The target is a WWE domain-containing protein from Mucorineae, possibly a single domain of it: MSSFRWMYSCGKTWISLDEIAQCQIEKLWNCDQANWIICNSFPDPVFVDTFQMILIHNGRSYTIARSNNHFIAT

The starting design is an 88-residue helical minibinder: NEVQRLASRILQASEGAAELRKKGKPPSFEFFLPYLFKILLPYASHLDYIEKTLEQRLKEEDDPELKKLLEEFIEIIKKIKEEVKKKQ

The predicted pose of the binder on its target:
């Protein structure tokens, strides 16, 4: 299935966010919104801004990215 | 309008934080400050507009948790305005 995945970076690695976060961040992205979410990847509420492409957890900012399967149509 | 979008996002963040506080899961507001500096600093000439937008919502809002959060965000904007004036 062609689907999009949200990932976050701690500077050196990209880590896939949990399935709860995937659903919530995708909703924010489709509506061009920013909000707090609760997910399993972090023990506390995090703030996600899909315009700035960042996730804030306890004052620490992580770059996020929306990734998909890449293929070349011929 | 980009300034109106920014004000709307601050209002959305306040509303979300109020809901989390009501559920006993208060967000770490003081850790949110670096984000606010990052998104507001490029719009330093529009901070008065953003502050007034939040102040107007504060006057109209009945939810005590949201009112408290709006007051906190307004105070942050005033601090950012002070910092911008120091660099002028």
């Amino acid at each position: 299935m062609s689907s999009f995945r949200w990932m976050y970076s701690c500077g050196k690695t990209w880590i896939s966010l949990d399935e709860i976060a995937q659903c919530q961040i995708e909703k924010l992205w489709n509506c061009d919104q920013a909000n707090w979410i609760i997910c399993n990847s972090f023990p506390d509420p995090v703030f996600v801004d899909t315009f700035q492409m960042i996730l804030i957890h306890n004052g620490r900012s992580y770059t996020i990215a929306r990734s998909n399967n890449h293929f070349i149509a011929t | 309008n980009e300034v109106q979008r920014l004000a709307s996002r601050i209002l959305q963040a306040s509303e979300g934080a109020a809901e989390l506080r009501k559920k006993g899961k208060p967000p770490s507001f003081e850790f949110f400050l670096p984000y606010l500096f990052k998104i507001l600093l490029p719009y330093a000439s529009h901070l008065d507009y953003i502050e007034k937008t939040l102040e107007q919502r504060l006057k109209e809002e009945d939810d005590p948790e949201l009112k408290k959060l709006l007051e906190e965000f307004i105070e942050i904007i005033k601090k950012i305005k002070e910092e911008v004036k120091k660099k002028q």

The target site spans strand residues Gln33, Ala34, Asn35, Trp36, Phe47, Asp49, Ile54 and Ile56, and loop residues Asp32, Ile38, Pro45, Phe51, Gln52, Asn58 and Gly59. Every structure and binding verdict here comes from computation, not experiment. Substitutions are always in the binder, and each round is compared with the working design, the best so far.

Is Arg9Asn beneficial, detrimental or neutral?

Prediction: Neutral. The binder cannot be placed reliably on the target with either residue in helix 1, so there are no contacts to compare. Arg9 stays.

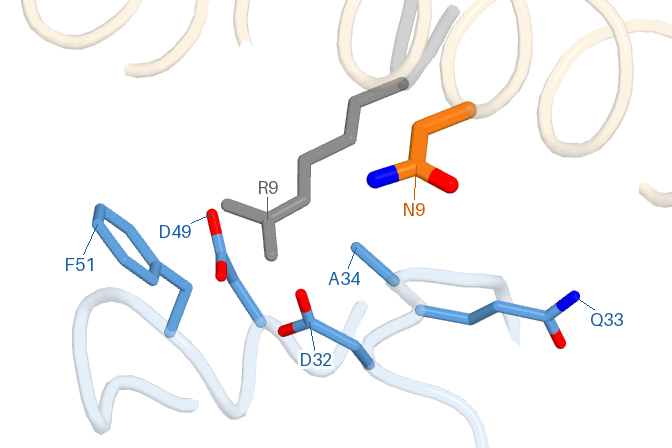
Arg9Asn near target Ala34, Asp49 and Phe51, with old side chains gray, new ones orange and target residues blue. Dashes in these pictures mark polar contacts in a single prediction; only those that persist from model to model count as bonds in the text.

Is the Tyr35Phe variant likely to gain or lose affinity?

Prediction: Likely to lose it. Helix 2 gives up a hydroxyl and keeps the ring, but with no reliable pose the cause is unclear. Tyr35 stays.

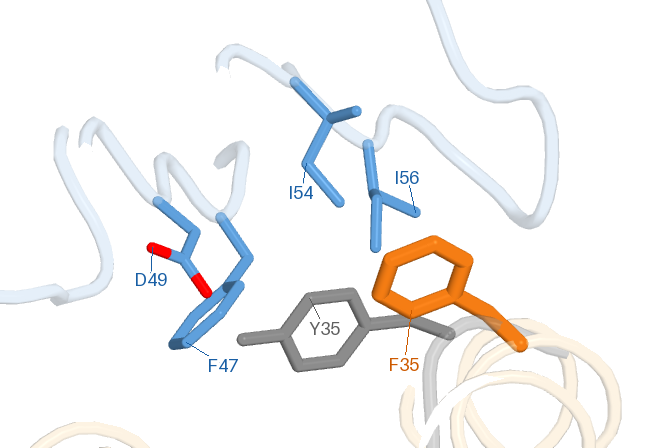
Tyr35Phe with target Phe47, Asp49, Ile54 and Ile56.

How do Ala17Ser, Pro27His and Lys38Phe together affect the favourability of binding?

Prediction: It goes down. These changes in helix 1, a loop and helix 2 leave the placement uncertain, so contacts offer no explanation. All are dropped.

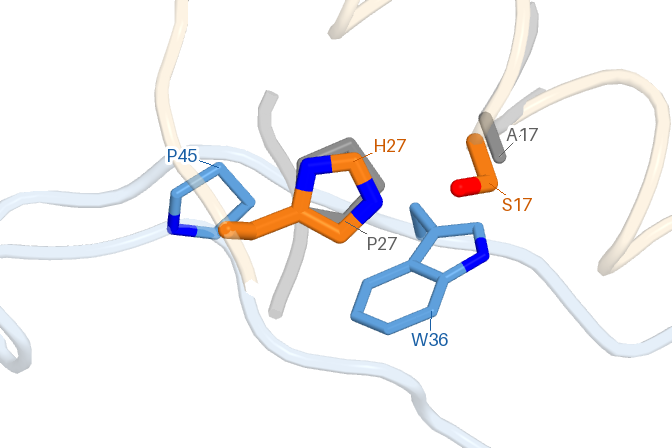
Pro27His and Ala17Ser with target Trp36 and Pro45.

Do Ser28Asp, Phe31Ala and Ile76Val push affinity up or down?

Prediction: Up. A credible pose now appears. Ala31 in helix 2 rests against target Asn58, loop residue Asp28 grazes it, and Val76 in helix 4 has no lasting target contact. Removing a bulky ring may let helix 2 settle, though no substitution can be credited alone. All enter the working design.

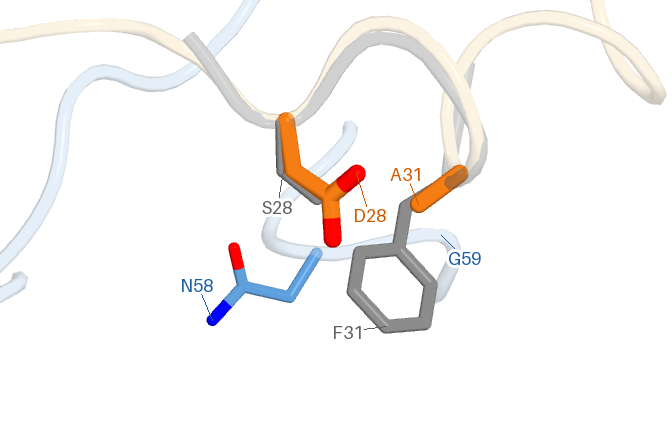
Phe31Ala and Ser28Asp with target Asn58 and Gly59.

What would you expect from Ala13Lys, Ala31Ser and Tyr35Arg?

Prediction: Much weaker binding. The pose is no longer reliable. Previously, Ala13 lay against target Phe47 with a backbone hydrogen bond to Trp36, and Ala31 touched Asn58. Tyr35 packed against target Phe47, Asp49, Ile54 and Ile56 while hydrogen bonding to Asp49. Long, charged side chains plausibly suit this largely nonpolar patch poorly, but the blame cannot be divided. None is kept.

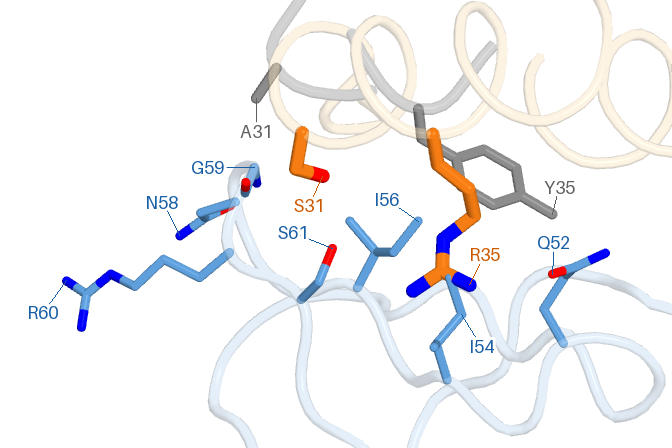
Tyr35Arg and Ala31Ser laid onto the earlier pose, with target Ile54, Ile56 and Asn58.

Is Ile39Val with Gln88Asn a gain-of-affinity pair?

Prediction: No, affinity is about unchanged. Val39 in helix 2 touches target Gln52, where isoleucine had no steady contact, and the terminal residue stays uninvolved either way. The pair is set aside.

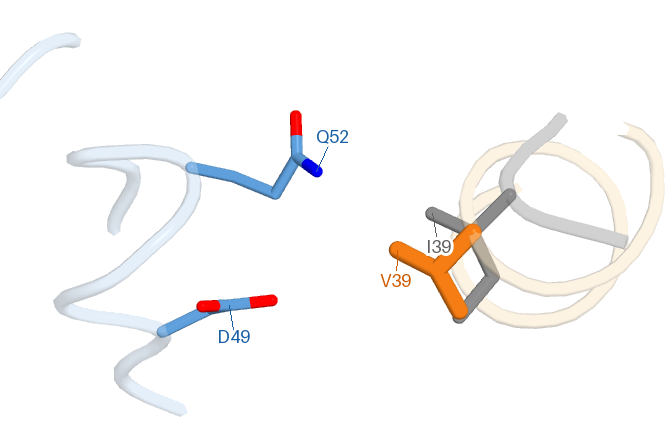
Ile39Val with target Asp49 and Gln52.

Which label fits Arg9Leu with Ala31Arg: beneficial, detrimental or neutral?

Prediction: Beneficial. Arg9 leaned on target Phe51, whereas Leu9 meets Phe47, a natural partner for a hydrophobic side chain. Arg31 maintains the contact with Asn58. Elsewhere, binder Arg5 takes over Phe51, Gln12 hydrogen bonds to the Ala34 backbone and Lys25 reaches Ile38, while Tyr35 stops packing against Asp49. Both substitutions carry forward, their separate shares unknown.

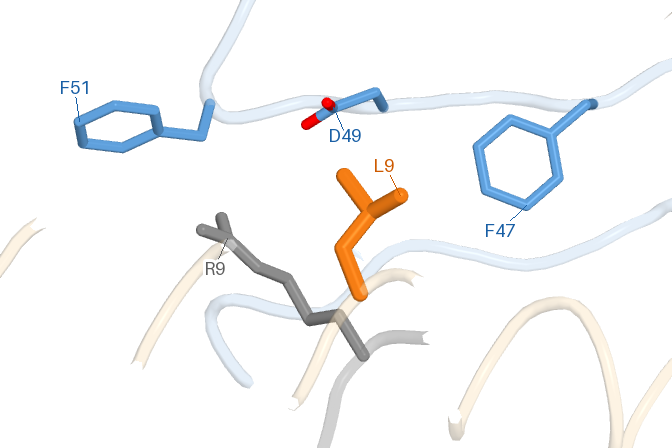
Arg9Leu with target Phe47, Asp49 and Phe51.

Would a Tyr35His variant gain or lose affinity?

Prediction: It probably loses. Histidine still covers target Ile54 and Ile56, but the hydrogen bond to Asp49 disappears. The shorter ring presumably cannot match the reach of tyrosine's hydroxyl, a group phenylalanine also lacked. Tyr35 remains.

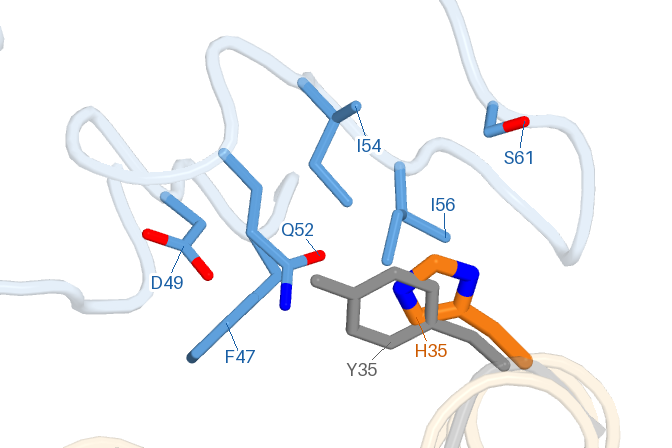
Tyr35His with target Asp49, Ile54 and Ile56.

What happens to the favourability of binding with Gln12Leu, Arg31Ala and Tyr35His?

Prediction: It falls sharply. Leu12 in helix 1 touches target Gln33, but its side chain cannot hydrogen bond to the Ala34 backbone. His35 again misses Asp49, Ala31 still meets Asn58, and binder Lys25 leaves Ile38. The drop exceeds that of Tyr35His alone, suggesting an added cost at position 12, 31 or both. The set is discarded.

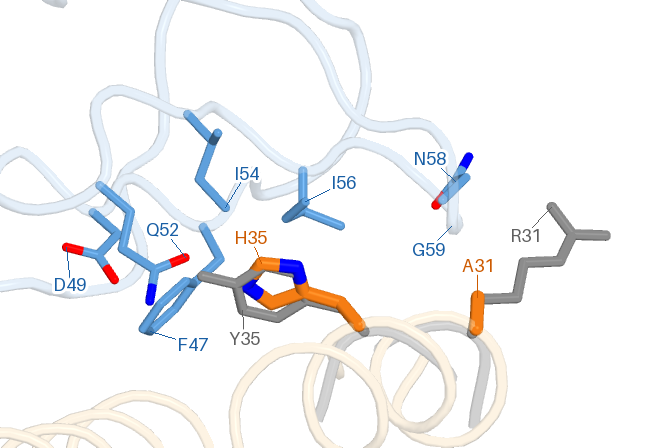
Tyr35His and Arg31Ala with target Asp49, Ile54, Ile56 and Asn58.

Which way does Gln12Asn move affinity?

Prediction: Up. Asparagine preserves the hydrogen bond to the target's Ala34 backbone, and binder Tyr35 packs against Asp49 again. The shorter amide may make the same bond with less flexibility to surrender. Asn12 joins the working design.

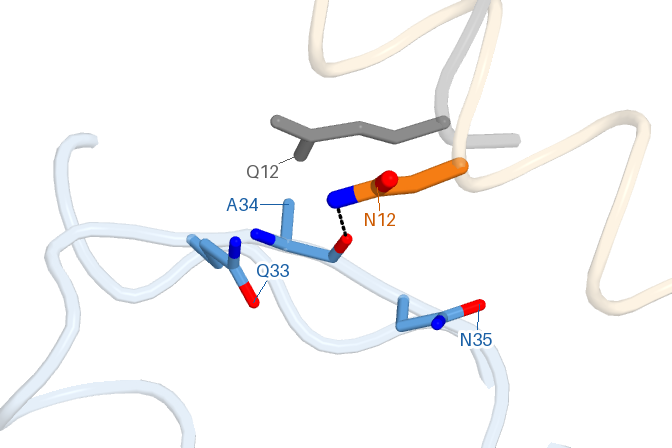
Gln12Asn with target Gln33, Ala34 and Asn35.

What should we expect if Ser8Arg is applied?

Prediction: Stronger binding, probably. Serine had no persistent target contact, while arginine extends from helix 1 to lie against target Gln33. Its length seems to add contact at the edge of the site. Arg8 is kept.

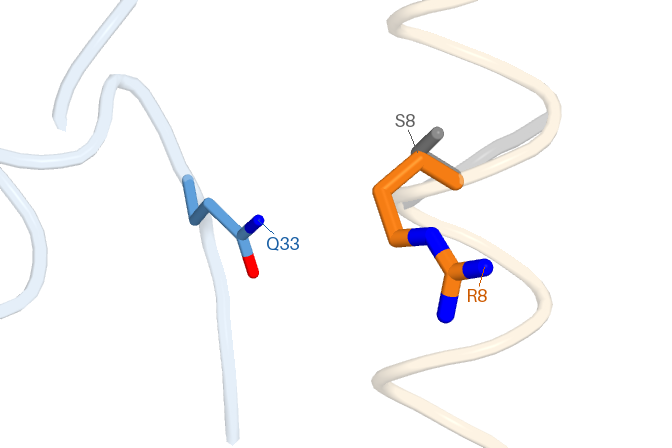
Ser8Arg with target Gln33.

Is Leu9Asn a gain-of-affinity substitution?

Prediction: No, it reduces affinity. Leucine packed against target Ala34 and Phe47. Asparagine touches Gln33 and Ala34 and hydrogen bonds to the Ala34 backbone, but abandons Phe47. Binder Glu2 also loses Phe51, and Lys25 loses Ile38. The new bond apparently cannot repay the lost packing, so Leu9 stays.

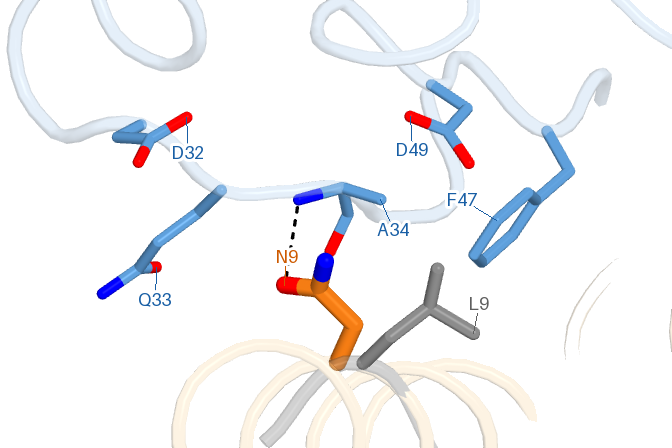
Leu9Asn with target Gln33, Ala34 and Phe47.

Would you call Pro27Trp beneficial, detrimental or neutral?

Prediction: Detrimental. Either loop residue touches target Trp36, but the surroundings shift. Binder Leu20 and Lys25 lose Ile38, and Phe32 trades Trp36 for Ile56, while Asn12 picks up Asn35. Compact, rigid proline may hold the loop in a shape that lets its neighbours pack. Pro27 is retained.

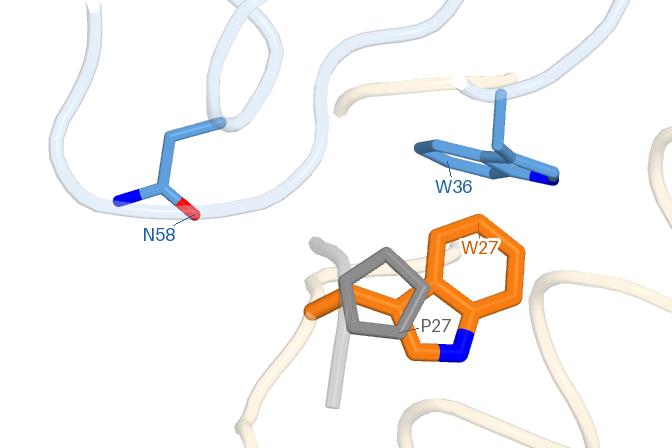
Pro27Trp with target Trp36 and Asn58, the old binder laid onto the new pose.

Is a variant with Phe32Val and Leu69Lys likely to gain or lose affinity?

Prediction: Likely to lose a great deal. Val32 in helix 2 meets target Trp36 and Phe47, as phenylalanine did, and binder Asn12 gains Asn35. Position 69 in helix 4 has no steady target contact before or after. These contacts do not explain the drop, and neither change is kept.

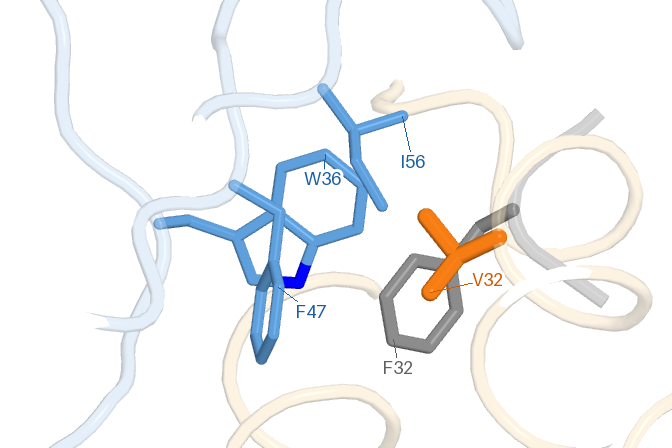
Phe32Val, from the double substitution, with target Trp36, Phe47 and Ile56.

How does Phe32Val alone affect the favourability of binding?

Prediction: It goes down, though less steeply. Valine retains target Trp36 and Phe47, and binder Pro27 gains Pro45, but a small branched side chain probably fills this aromatic patch less well than a ring. The comparison suggests Leu69Lys carried its own cost, perhaps by unsettling the binder's fold. Phe32 stays.

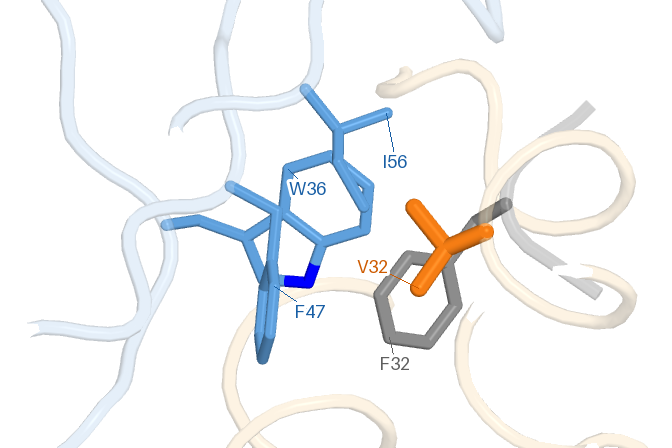
Phe32Val with target Trp36, Phe47 and Ile56.

Does Ala13Met push affinity up or down?

Prediction: Down. Methionine keeps the backbone hydrogen bond to target Trp36 and the contact with Phe47, and adds packing against Trp36. Binder Asn12 gains Asn35 and Phe32 gains Ile56, but Asn12 loses a hydrogen bond to Gln33, and Leu20 and Lys25 leave Ile38. Extra bulk may wedge helix 1 out of position, which would also fit the round containing Ala13Lys. Ala13 remains.

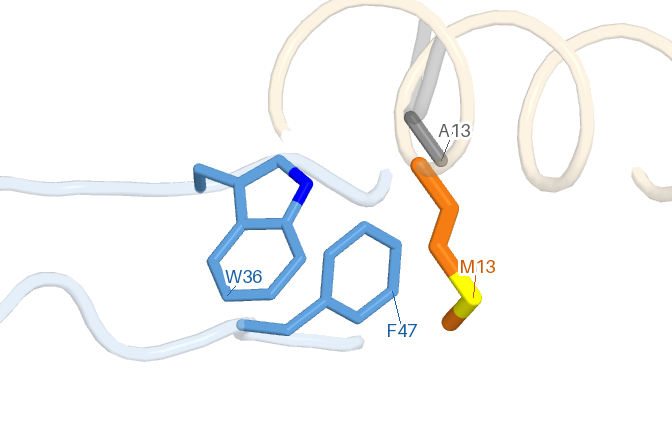
Ala13Met with target Trp36 and Phe47.

The best design carries Ser8Arg, Arg9Leu, Gln12Asn, Ser28Asp, Phe31Arg and Ile76Val. It has a confidently modelled interface and is predicted to bind far better than the start: NEVQRLARLILNASEGAAELRKKGKPPDFERFLPYLFKILLPYASHLDYIEKTLEQRLKEEDDPELKKLLEEFIEVIKKIKEEVKKKQ

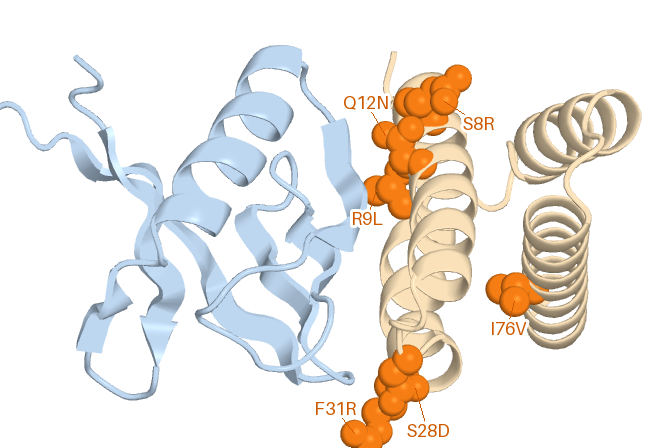
The final complex, target pale blue and binder pale orange, with side chains that differ from the start as orange spheres.

For this target, the predictions favour a hydrophobic centre over its Trp36 and Phe47: leucine at binder position 9, small alanine at 13 and aromatic phenylalanine at 32. Binder Pro27 also covers Trp36, while Leu20 and Lys25 extend the interface to Ile38.

Around that centre, they favour polar groups of the right length. Binder Tyr35 covers target Ile54 and Ile56 while bonding to Asp49, and Asn12 bonds to Gln33 and the Ala34 backbone. At the rim, long side chains fit: Arg8 against target Gln33, Arg31 against Asn58, and Arg5 in a salt bridge with Asp32.

The predictions discourage bulk at 13 or 27, asparagine in place of Leu9, shrinking Phe32, replacing Tyr35 and, more tentatively, a charge at 69. An added contact is of little value when it displaces the packing around it.